Client: The target is a YdaS/YdaT antitoxin from Pseudovibrio: MLRVMTDAKQVLQSLGREAVKSALGVKQSAIYAAEGKGVFPAAWFDALDNMGASQGVSVPRTLFNWKHASEDGEERRDDTPL

My starting antibody Fv is: VH: DVQLQESGPSLVKPSQTLSLTCSVTGDTSNIYLWSWIRKFPGNRLEYMGYVNNGGSTIYNPSLKSRISITRDTSKNQYYLDLNSVTTEDTATYYCANGDLEYWGQGTLVTVSA VL: DIVLTQSPATLSVTPGNSVSLSCRASQSVDSFLHWYQQKSHESPRLLIKYATERMSGIPSRFSGSGSGTDFTLSINSVETEDFGMYFCQQDLVEPDTFGGGTKLEIK

Computed backbone of the complex, before any changes:
């Protein structure tokens, strides 16, 4: 059973910040920004999920900023106001 | 133990595309961002952008419609294409890794009619 | 874009004396401020990353300080090989930007 992480800082500590930076191909400032926001860009999901699986770590989908309605459960169209 | 080397034409005419190659030798296992920087006459440095190992790019917005950075992993080379150049693009062009720790020697490109 | 203002533009010093080079950012860059040396006909050389972290192989007479908007590169007991241009660079806010440079020259 994979160990499930609960926040962005825990994910980065568990996977290793340098390893994440290298695997994503991003600058340190992007890692810093994601940690400060508490959420990862959705584009990072496949890489972080893959790293987690190889280390016995589950990275929750809720830690990613999917293009989704902000505060309610309406259809996943945050950029389509009604 | 990484070496980067720029190559390409030293003279380009206005409106043409400036195309440069960075050849990389040595241990590239810790290089995951592949950058271009230029230095204008008068010592002004400009970060142009990078391509990562997956082919994703970040470009300086001042260049976004004119710049393309691409990689050929089979040759350990990456490339700069800058379209529609003017004399204001005359500069020394450097390739470097993402942390700007390893730099090529630089190549002067003059844009002149 | 974040403007990095370096001062002075030229700094004349007798070898053996100590100097400080200033870099000021138009808005906070936290610690994402890096220092480079460039000698004539050479490529830039990274001296200090993240305001204070000296790179491997850089002499201990080089040190960096500051955070936010005000940063200093200090050279204790300048040696003849230290003369050249010095640039600061920020990479917190895209696009990355460089300062205009300080020329360190022999007095």
């Amino acid at each position: 059973m994979l160990r499930v992480m609960t926040d962005a800082k825990q994910v980065l500590q568990s996977l290793g910040r340098e390893a994440v930076k290298s695997a994503l191909g991003v600058k340190q400032s992007a890692i810093y920004a994601a940690e400060g926001k508490g959420v990862f860009p959705a584009a990072w999901f496949d890489a972080l999920d893959n790293m987690g699986a190889s280390q016995g770590v589950s990275v929750p989908r809720t830690l990613f900023n999917w293009k989704h309605a902000s505060e309610d459960g309406e259809e996943r169209r945050d950029d389509t106001p009604l | 133990d990484v070496q980067l080397q720029e190559s390409g034409p030293s003279l380009v005419k206005p409106s043409q595309t400036l195309s440069l190659t960075c050849s990389v030798t040595g241990d590239t296992s810790n290089i995951y961002l592949w950058s271009w920087i230029r230095k204008f006459p008068g010592n002004r440095l400009e970060y142009m952008g990078y391509v990562n190992n997956g082919g994703s790019t970040i470009y300086n917005p001042s260049l976004k419609s004119r710049i393309s950075i691409t990689r050929d992993t089979s040759k350990n080379q990456y490339y700069l294409d800058l379209n529609s150049v003017t004399t204001e693009d005359t500069a020394t062009y450097y390739c470097a890794n993402g942390d700007l720790e390893y730099w090529g020697q630089g190549t002067l490109v003059t844009v002149s009619a | 874009d974040i403007v990095l203002t370096q001062s002075p533009a030229t700094l004349s010093v007798t070898p053996g004396n100590s100097v400080s080079l200033s870099c000021r950012a138009s808005q906070s860059v936290d610690s994402f401020l890096h220092w480079y040396q460039q000698k004539s006909h050479e490529s830039p050389r990274l001296l200090i990353k993240y305001a204070t972290e000296r790179m491997s192989g850089i002499p201990s007479r080089f040190s960096g300080s500051g955070s936010g908007t005000d940063f200093t590169l200090s050279i204790n007991s300048v040696e003849t090989e230290d003369f050249g241009m010095y640039f600061c660079q920020q990479d917190l806010v895209e696009p990355d930007t460089f300062g205009g440079g300080t020329k360190l020259e022999i007095k």

How does it sit?

Consultant: The structures and outcomes here are all computed, not measured. Each chain is numbered sequentially. Heavy Y32, L33, Y50 and N52 cover the target's K21, S22 and the G25–K27 loop. Light D30, F32, Y50, D91 and L92 meet the following helix at Q28, S29 and Y32, while light D96 forms a salt bridge with target K27.

Client: How does heavy L33Y with light F32S alter recognition?

Consultant: Predicted recognition worsens. Heavy L33 lies against the target's G25–K27 loop, and light F32 against Q28, S29 and Y32. Tyrosine may crowd the loop and serine may cover too little helix, but the variant has no reliable pose to check.

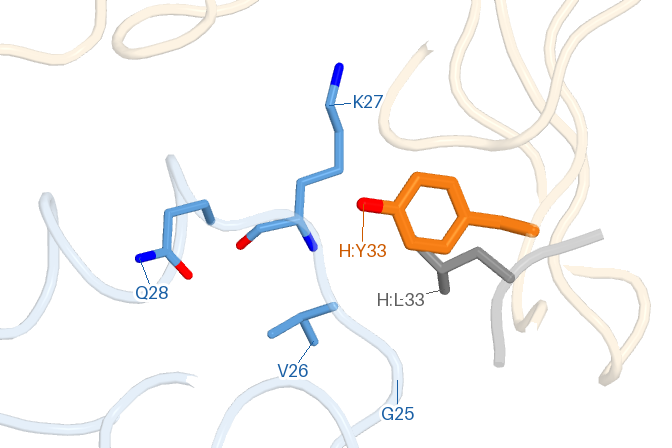
Heavy L33Y beside target G25–Q28, with the old side chain gray, the new one orange and target residues blue. Here and below, any dashes link polar atoms that lie close in one sampled model; the discussion ignores those that don't recur across predictions.

Client: Is heavy Y32R with light F32G/D96F bad news for binding?

Consultant: Yes, it is predicted to be. The substitutions remove heavy Y32's ring from target K21, S22 and G25, light F32's ring from the helix, and the acid paired with K27. With no dependable pose, I cannot apportion blame.

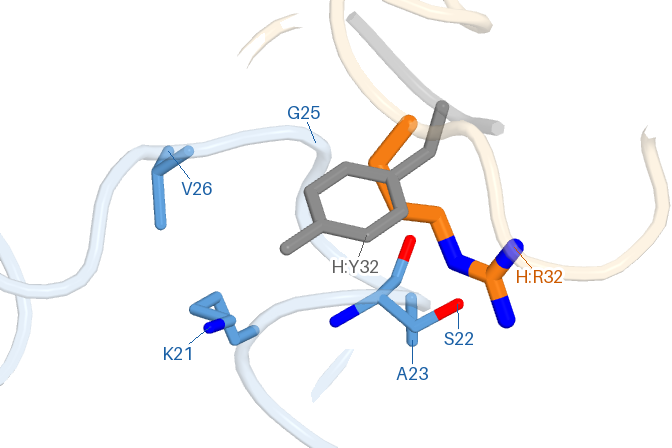
Heavy Y32R overlaid on the earlier pose, near target K21, S22 and G25.

Client: Evaluate heavy Y50F with light D96P against the working design.

Consultant: It probably underperforms, and its modelled position is uncertain. Both original residues touch target K27. Phenylalanine keeps heavy Y50's ring, whereas proline cannot form a salt bridge and constrains the loop, making D96P my likelier suspect.

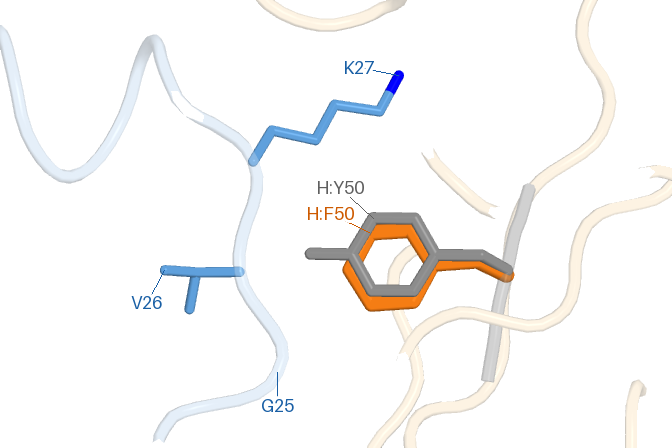
Heavy Y50F overlaid on the earlier pose, beside target G25–K27.

Client: My claim is that heavy Y32V with light Y50R/L92F binds better. Do you agree?

Consultant: I disagree; predicted binding is worse. Valine cannot reproduce heavy Y32's hydrogen bond to target K21. Light Y50 and L92 rest on target Q28 and Y32, where their replacements bring charge and bulk. No trustworthy pose emerges, so the starting sequence remains the working design.

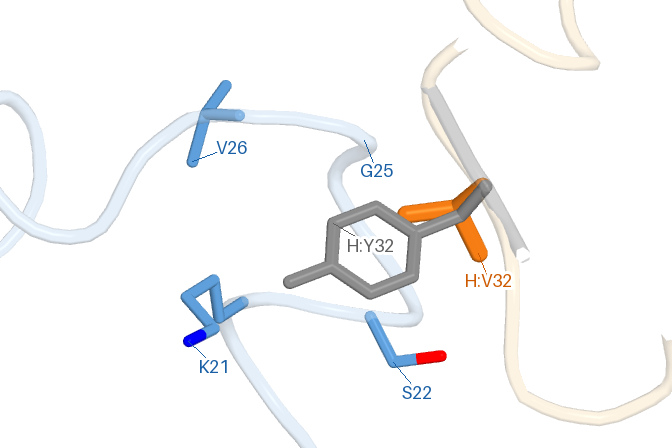
Heavy Y32V overlaid on the earlier pose, near target K21, S22 and G25.

Client: Light E94Q/D96E: good idea or bad?

Consultant: Good idea; predicted affinity rises. Light E96 keeps the salt bridge to target K27 and now packs against it too. Light D91 adds a second salt bridge to that lysine, and heavy G98 a backbone hydrogen bond. Glutamate's extra reach may let these partners gather around it. Position 94 makes no lasting contact either way, though losing its charge could contribute. Both substitutions enter the working design.

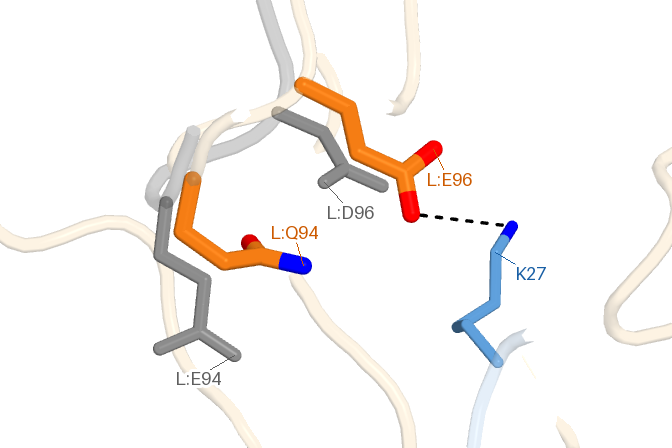
Light D96E and E94Q, shown with target K27.

Client: What does heavy E101D with light Y50F do to recognition?

Consultant: It worsens in the prediction. In the working design, light Y50 both touches and hydrogen-bonds to target Q28; phenylalanine keeps only the packing. That hydroxyl may matter in this pose. Heavy 101 has no steady contact before or after, but an indirect effect remains possible.

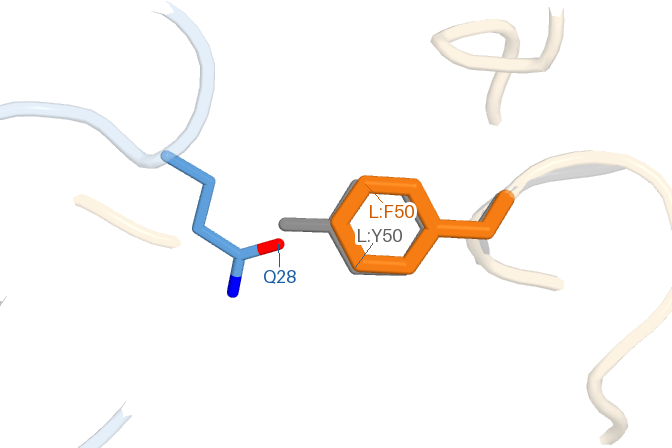
Light Y50F beside target Q28, with the old binder overlaid on the new pose.

Client: Does heavy Y50E with light E96W spell trouble?

Consultant: Yes, predicted binding is far worse, with no credible pose. Heavy Y50's ring and light E96's charge both serve target K27. Tryptophan cannot supply that charge, and an acid at heavy 50 apparently fails to compensate.

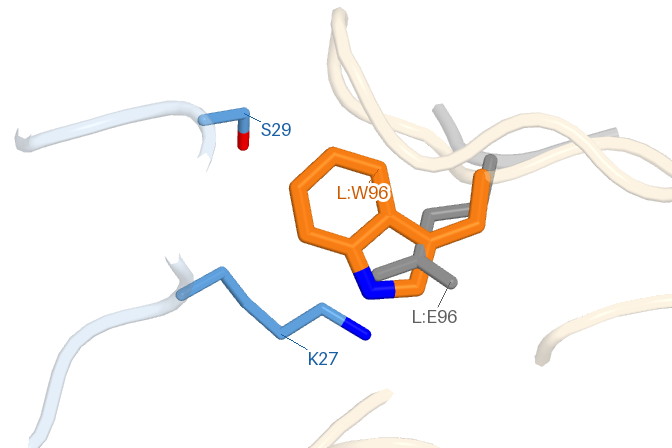
Light E96W overlaid on the earlier pose, near target K27 and S29.

Client: How does heavy G54K with light F32I compare with the working design?

Consultant: It probably outperforms it. Heavy K54 reaches target L24, where glycine had no stable contact. Light I32 covers target Y32 and A33 instead of Q28, S29 and Y32. The binder shifts, and heavy N53 and D99 gain hydrogen bonds to the backbone of S22 and Q28, while light D30 and L92 leave target Y32. The benefit may come from this reseating as a whole. Both substitutions carry forward.

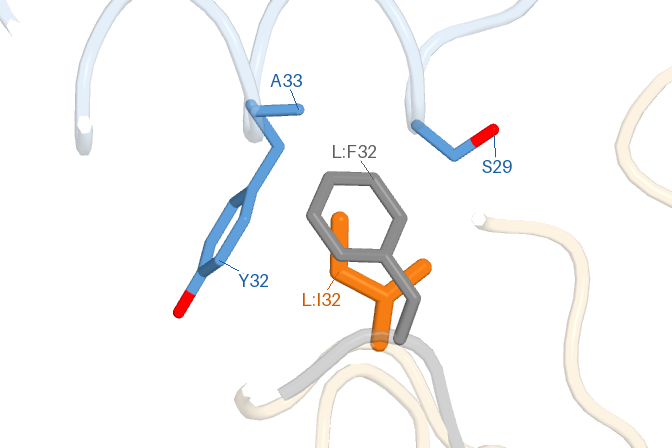
Light F32I near target S29, Y32 and A33, with the old binder overlaid on the new pose.

Client: Suppose I say heavy Y32R with light E53F is the better binder.

Consultant: I disagree; it is predicted to be far worse. Heavy Y32 now hydrogen-bonds to target E18 and lies against K21 and S22. Arginine could pair with E18, but sacrifices the ring and puts positive charge near K21. Light E53 only grazes target Y32. The variant's placement is too uncertain to separate the effects.

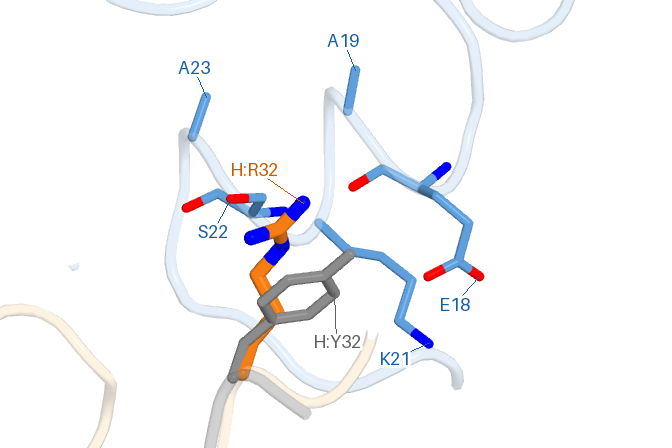
Heavy Y32R overlaid on the earlier pose, near target E18, K21 and S22.

Client: Is light D30R/L92Y a good idea?

Consultant: No, predicted binding drops. Both positions have little contact beforehand. Light R30 now hydrogen-bonds to the target's G36 backbone and touches K37, and light Y92 packs against A33 and K37. The heavy chain also gains the target's tail, but N53 loses its bond to S22 and D99 its packing on Q28. Those losses may outweigh the additions.

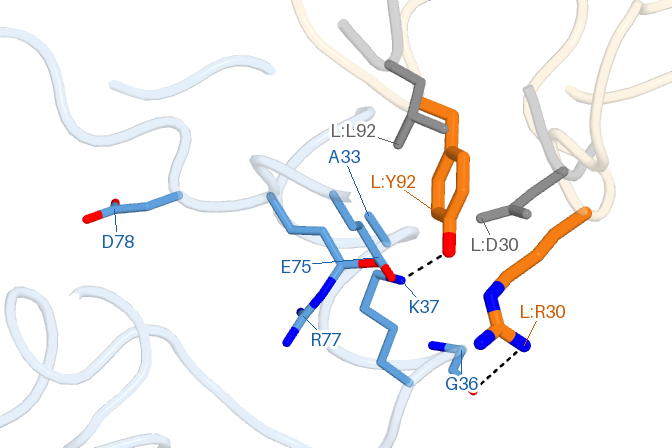
Light L92Y and D30R near target A33, G36 and K37.

Client: How is recognition affected by heavy Y32M/Y50W with light Y50V?

Consultant: It worsens greatly in the model. Heavy M32 touches target S22 and G25 but loses the E18 hydrogen bond. Heavy W50 meets D79 instead of K27. Light V50 keeps only target Y32, giving up Q28, S29 and a backbone hydrogen bond. Heavy N52 and N53 lose contacts too, suggesting a loosened grip across both chains.

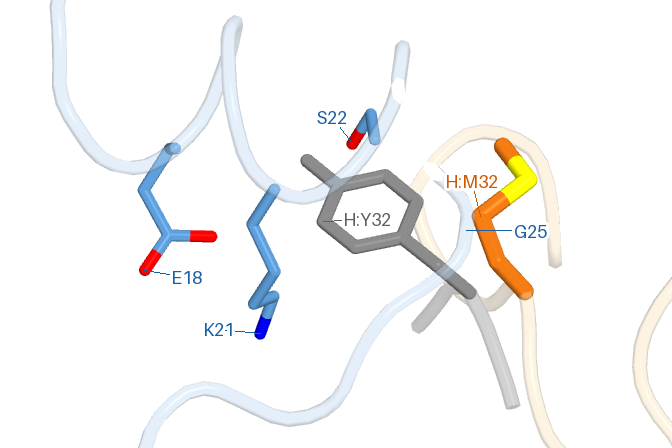
Heavy Y32M near target E18, K21, S22 and G25.

Client: Is heavy Y32R with light Y50L/Q94G bad news?

Consultant: Yes, according to the prediction. The binder sits differently: heavy R32 leaves target E18, K21 and S22 for G25 and the L24 backbone, and light L50 moves from the Q28–Y32 stretch to E18. Light 94 is marginal either way. The two lost rings may help set the orientation.

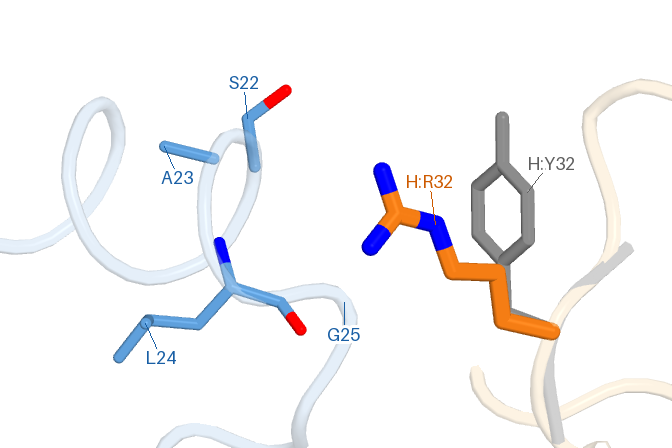
Heavy Y32R near target S22–G25, with the old binder overlaid on the new pose.

Client: Assess heavy E101N with light D91W/E96D against the working design.

Consultant: It probably falls far short, and no pose is convincing. Heavy E101 merely brushes target Q28, but light D91 and E96 both form salt bridges with K27, and D91 also hydrogen-bonds to S29. Swapping one acid for a bulky ring and shortening the other plausibly dismantles that site.

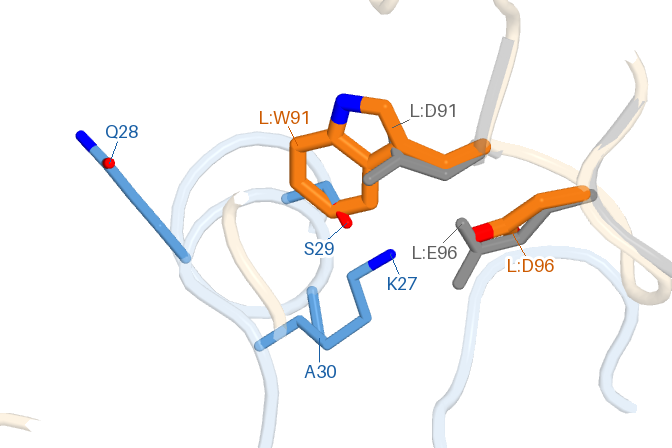
Light D91W and E96D overlaid on the earlier pose, near target K27–A30.

Client: Heavy S56L with light L92S/V93Y binds better. Agree or disagree?

Consultant: Disagree; predicted binding is far worse. All three original residues make little or no contact. In a different pose, heavy L56 meets target L24, A43 and W44, light Y93 meets Y32, and light S92 skims the helix. These contacts do not explain the drop, though the rearrangement might.

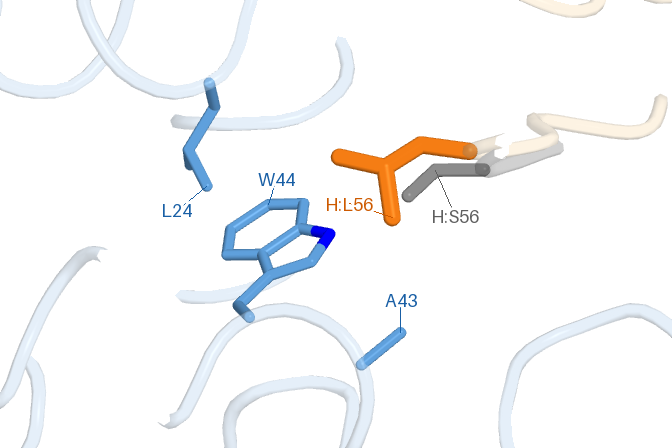
Heavy S56L near target L24, A43 and W44, with the old binder overlaid on the new pose.

Client: Heavy Y50F with light D30R/Y50F: good or bad?

Consultant: Good; predicted affinity rises, and all three are kept. Heavy F50 trades target K27 for hydrophobic L82, which heavy I58 also reaches. Light R30, where aspartate had no steady contact, packs against A33 and K37 and hydrogen-bonds to the A33 backbone. Light F50 loses its bond to the S29 backbone but still covers Q28, S29 and Y32, while light K49 gains a bond to Q28, perhaps compensating. Each substitution appeared earlier in a losing trial, so context seems to matter.

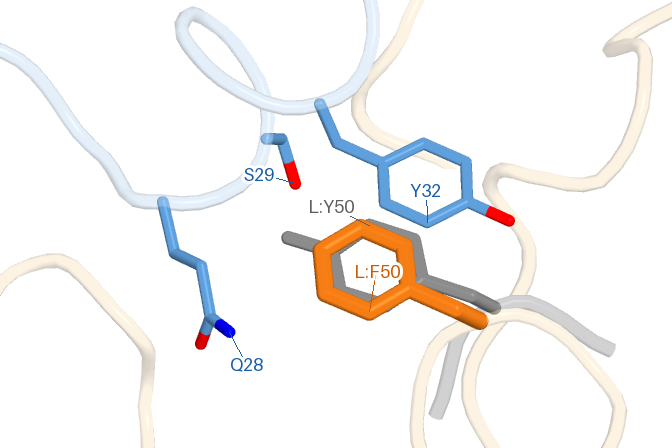
Light Y50F beside target Q28, S29 and Y32.

Client: Which design is best overall?

Consultant: That one, carrying heavy Y50F/G54K and light D30R/F32I/Y50F/E94Q/D96E. Its interface is modelled with confidence, and it is predicted to bind far better than the start: VH: DVQLQESGPSLVKPSQTLSLTCSVTGDTSNIYLWSWIRKFPGNRLEYMGFVNNKGSTIYNPSLKSRISITRDTSKNQYYLDLNSVTTEDTATYYCANGDLEYWGQGTLVTVSA VL: DIVLTQSPATLSVTPGNSVSLSCRASQSVRSILHWYQQKSHESPRLLIKFATERMSGIPSRFSGSGSGTDFTLSINSVETEDFGMYFCQQDLVQPETFGGGTKLEIK

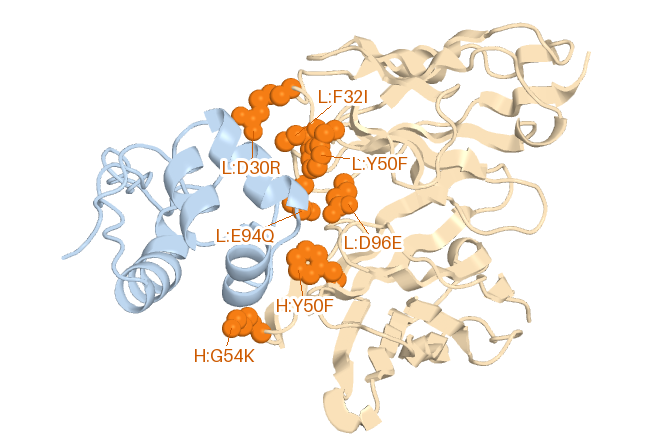
The final complex, with the target pale blue, the binder pale orange and side chains that differ from the start as orange spheres.

Client: What does this target want from a binder?

Consultant: The predictions favor acids at light 91 and 96 around target K27, supported by the heavy G98 backbone. Heavy D99 supplies another acid for K21. They favor tyrosine at heavy 32 against E18, K21 and S22, leucine at heavy 33 on the G25–K27 loop, and polar groups at heavy 52–54 for the target's backbone.

Along the Q28–K37 helix, they favor an aromatic ring at light 50, a hydrophobic residue such as isoleucine at light 32, and, in the final combination, arginine at light 30. Heavy F50 and I58 give target L82 a nonpolar surface.

Avoid removing the acids around K27, replacing the rings at heavy 32 or light 50 with nonaromatic residues, or shrinking light 32 to serine or glycine. Every such variant is predicted to bind worse, although each carries other substitutions too. Extra contacts at the edges also seem a poor trade when they disturb the central ones.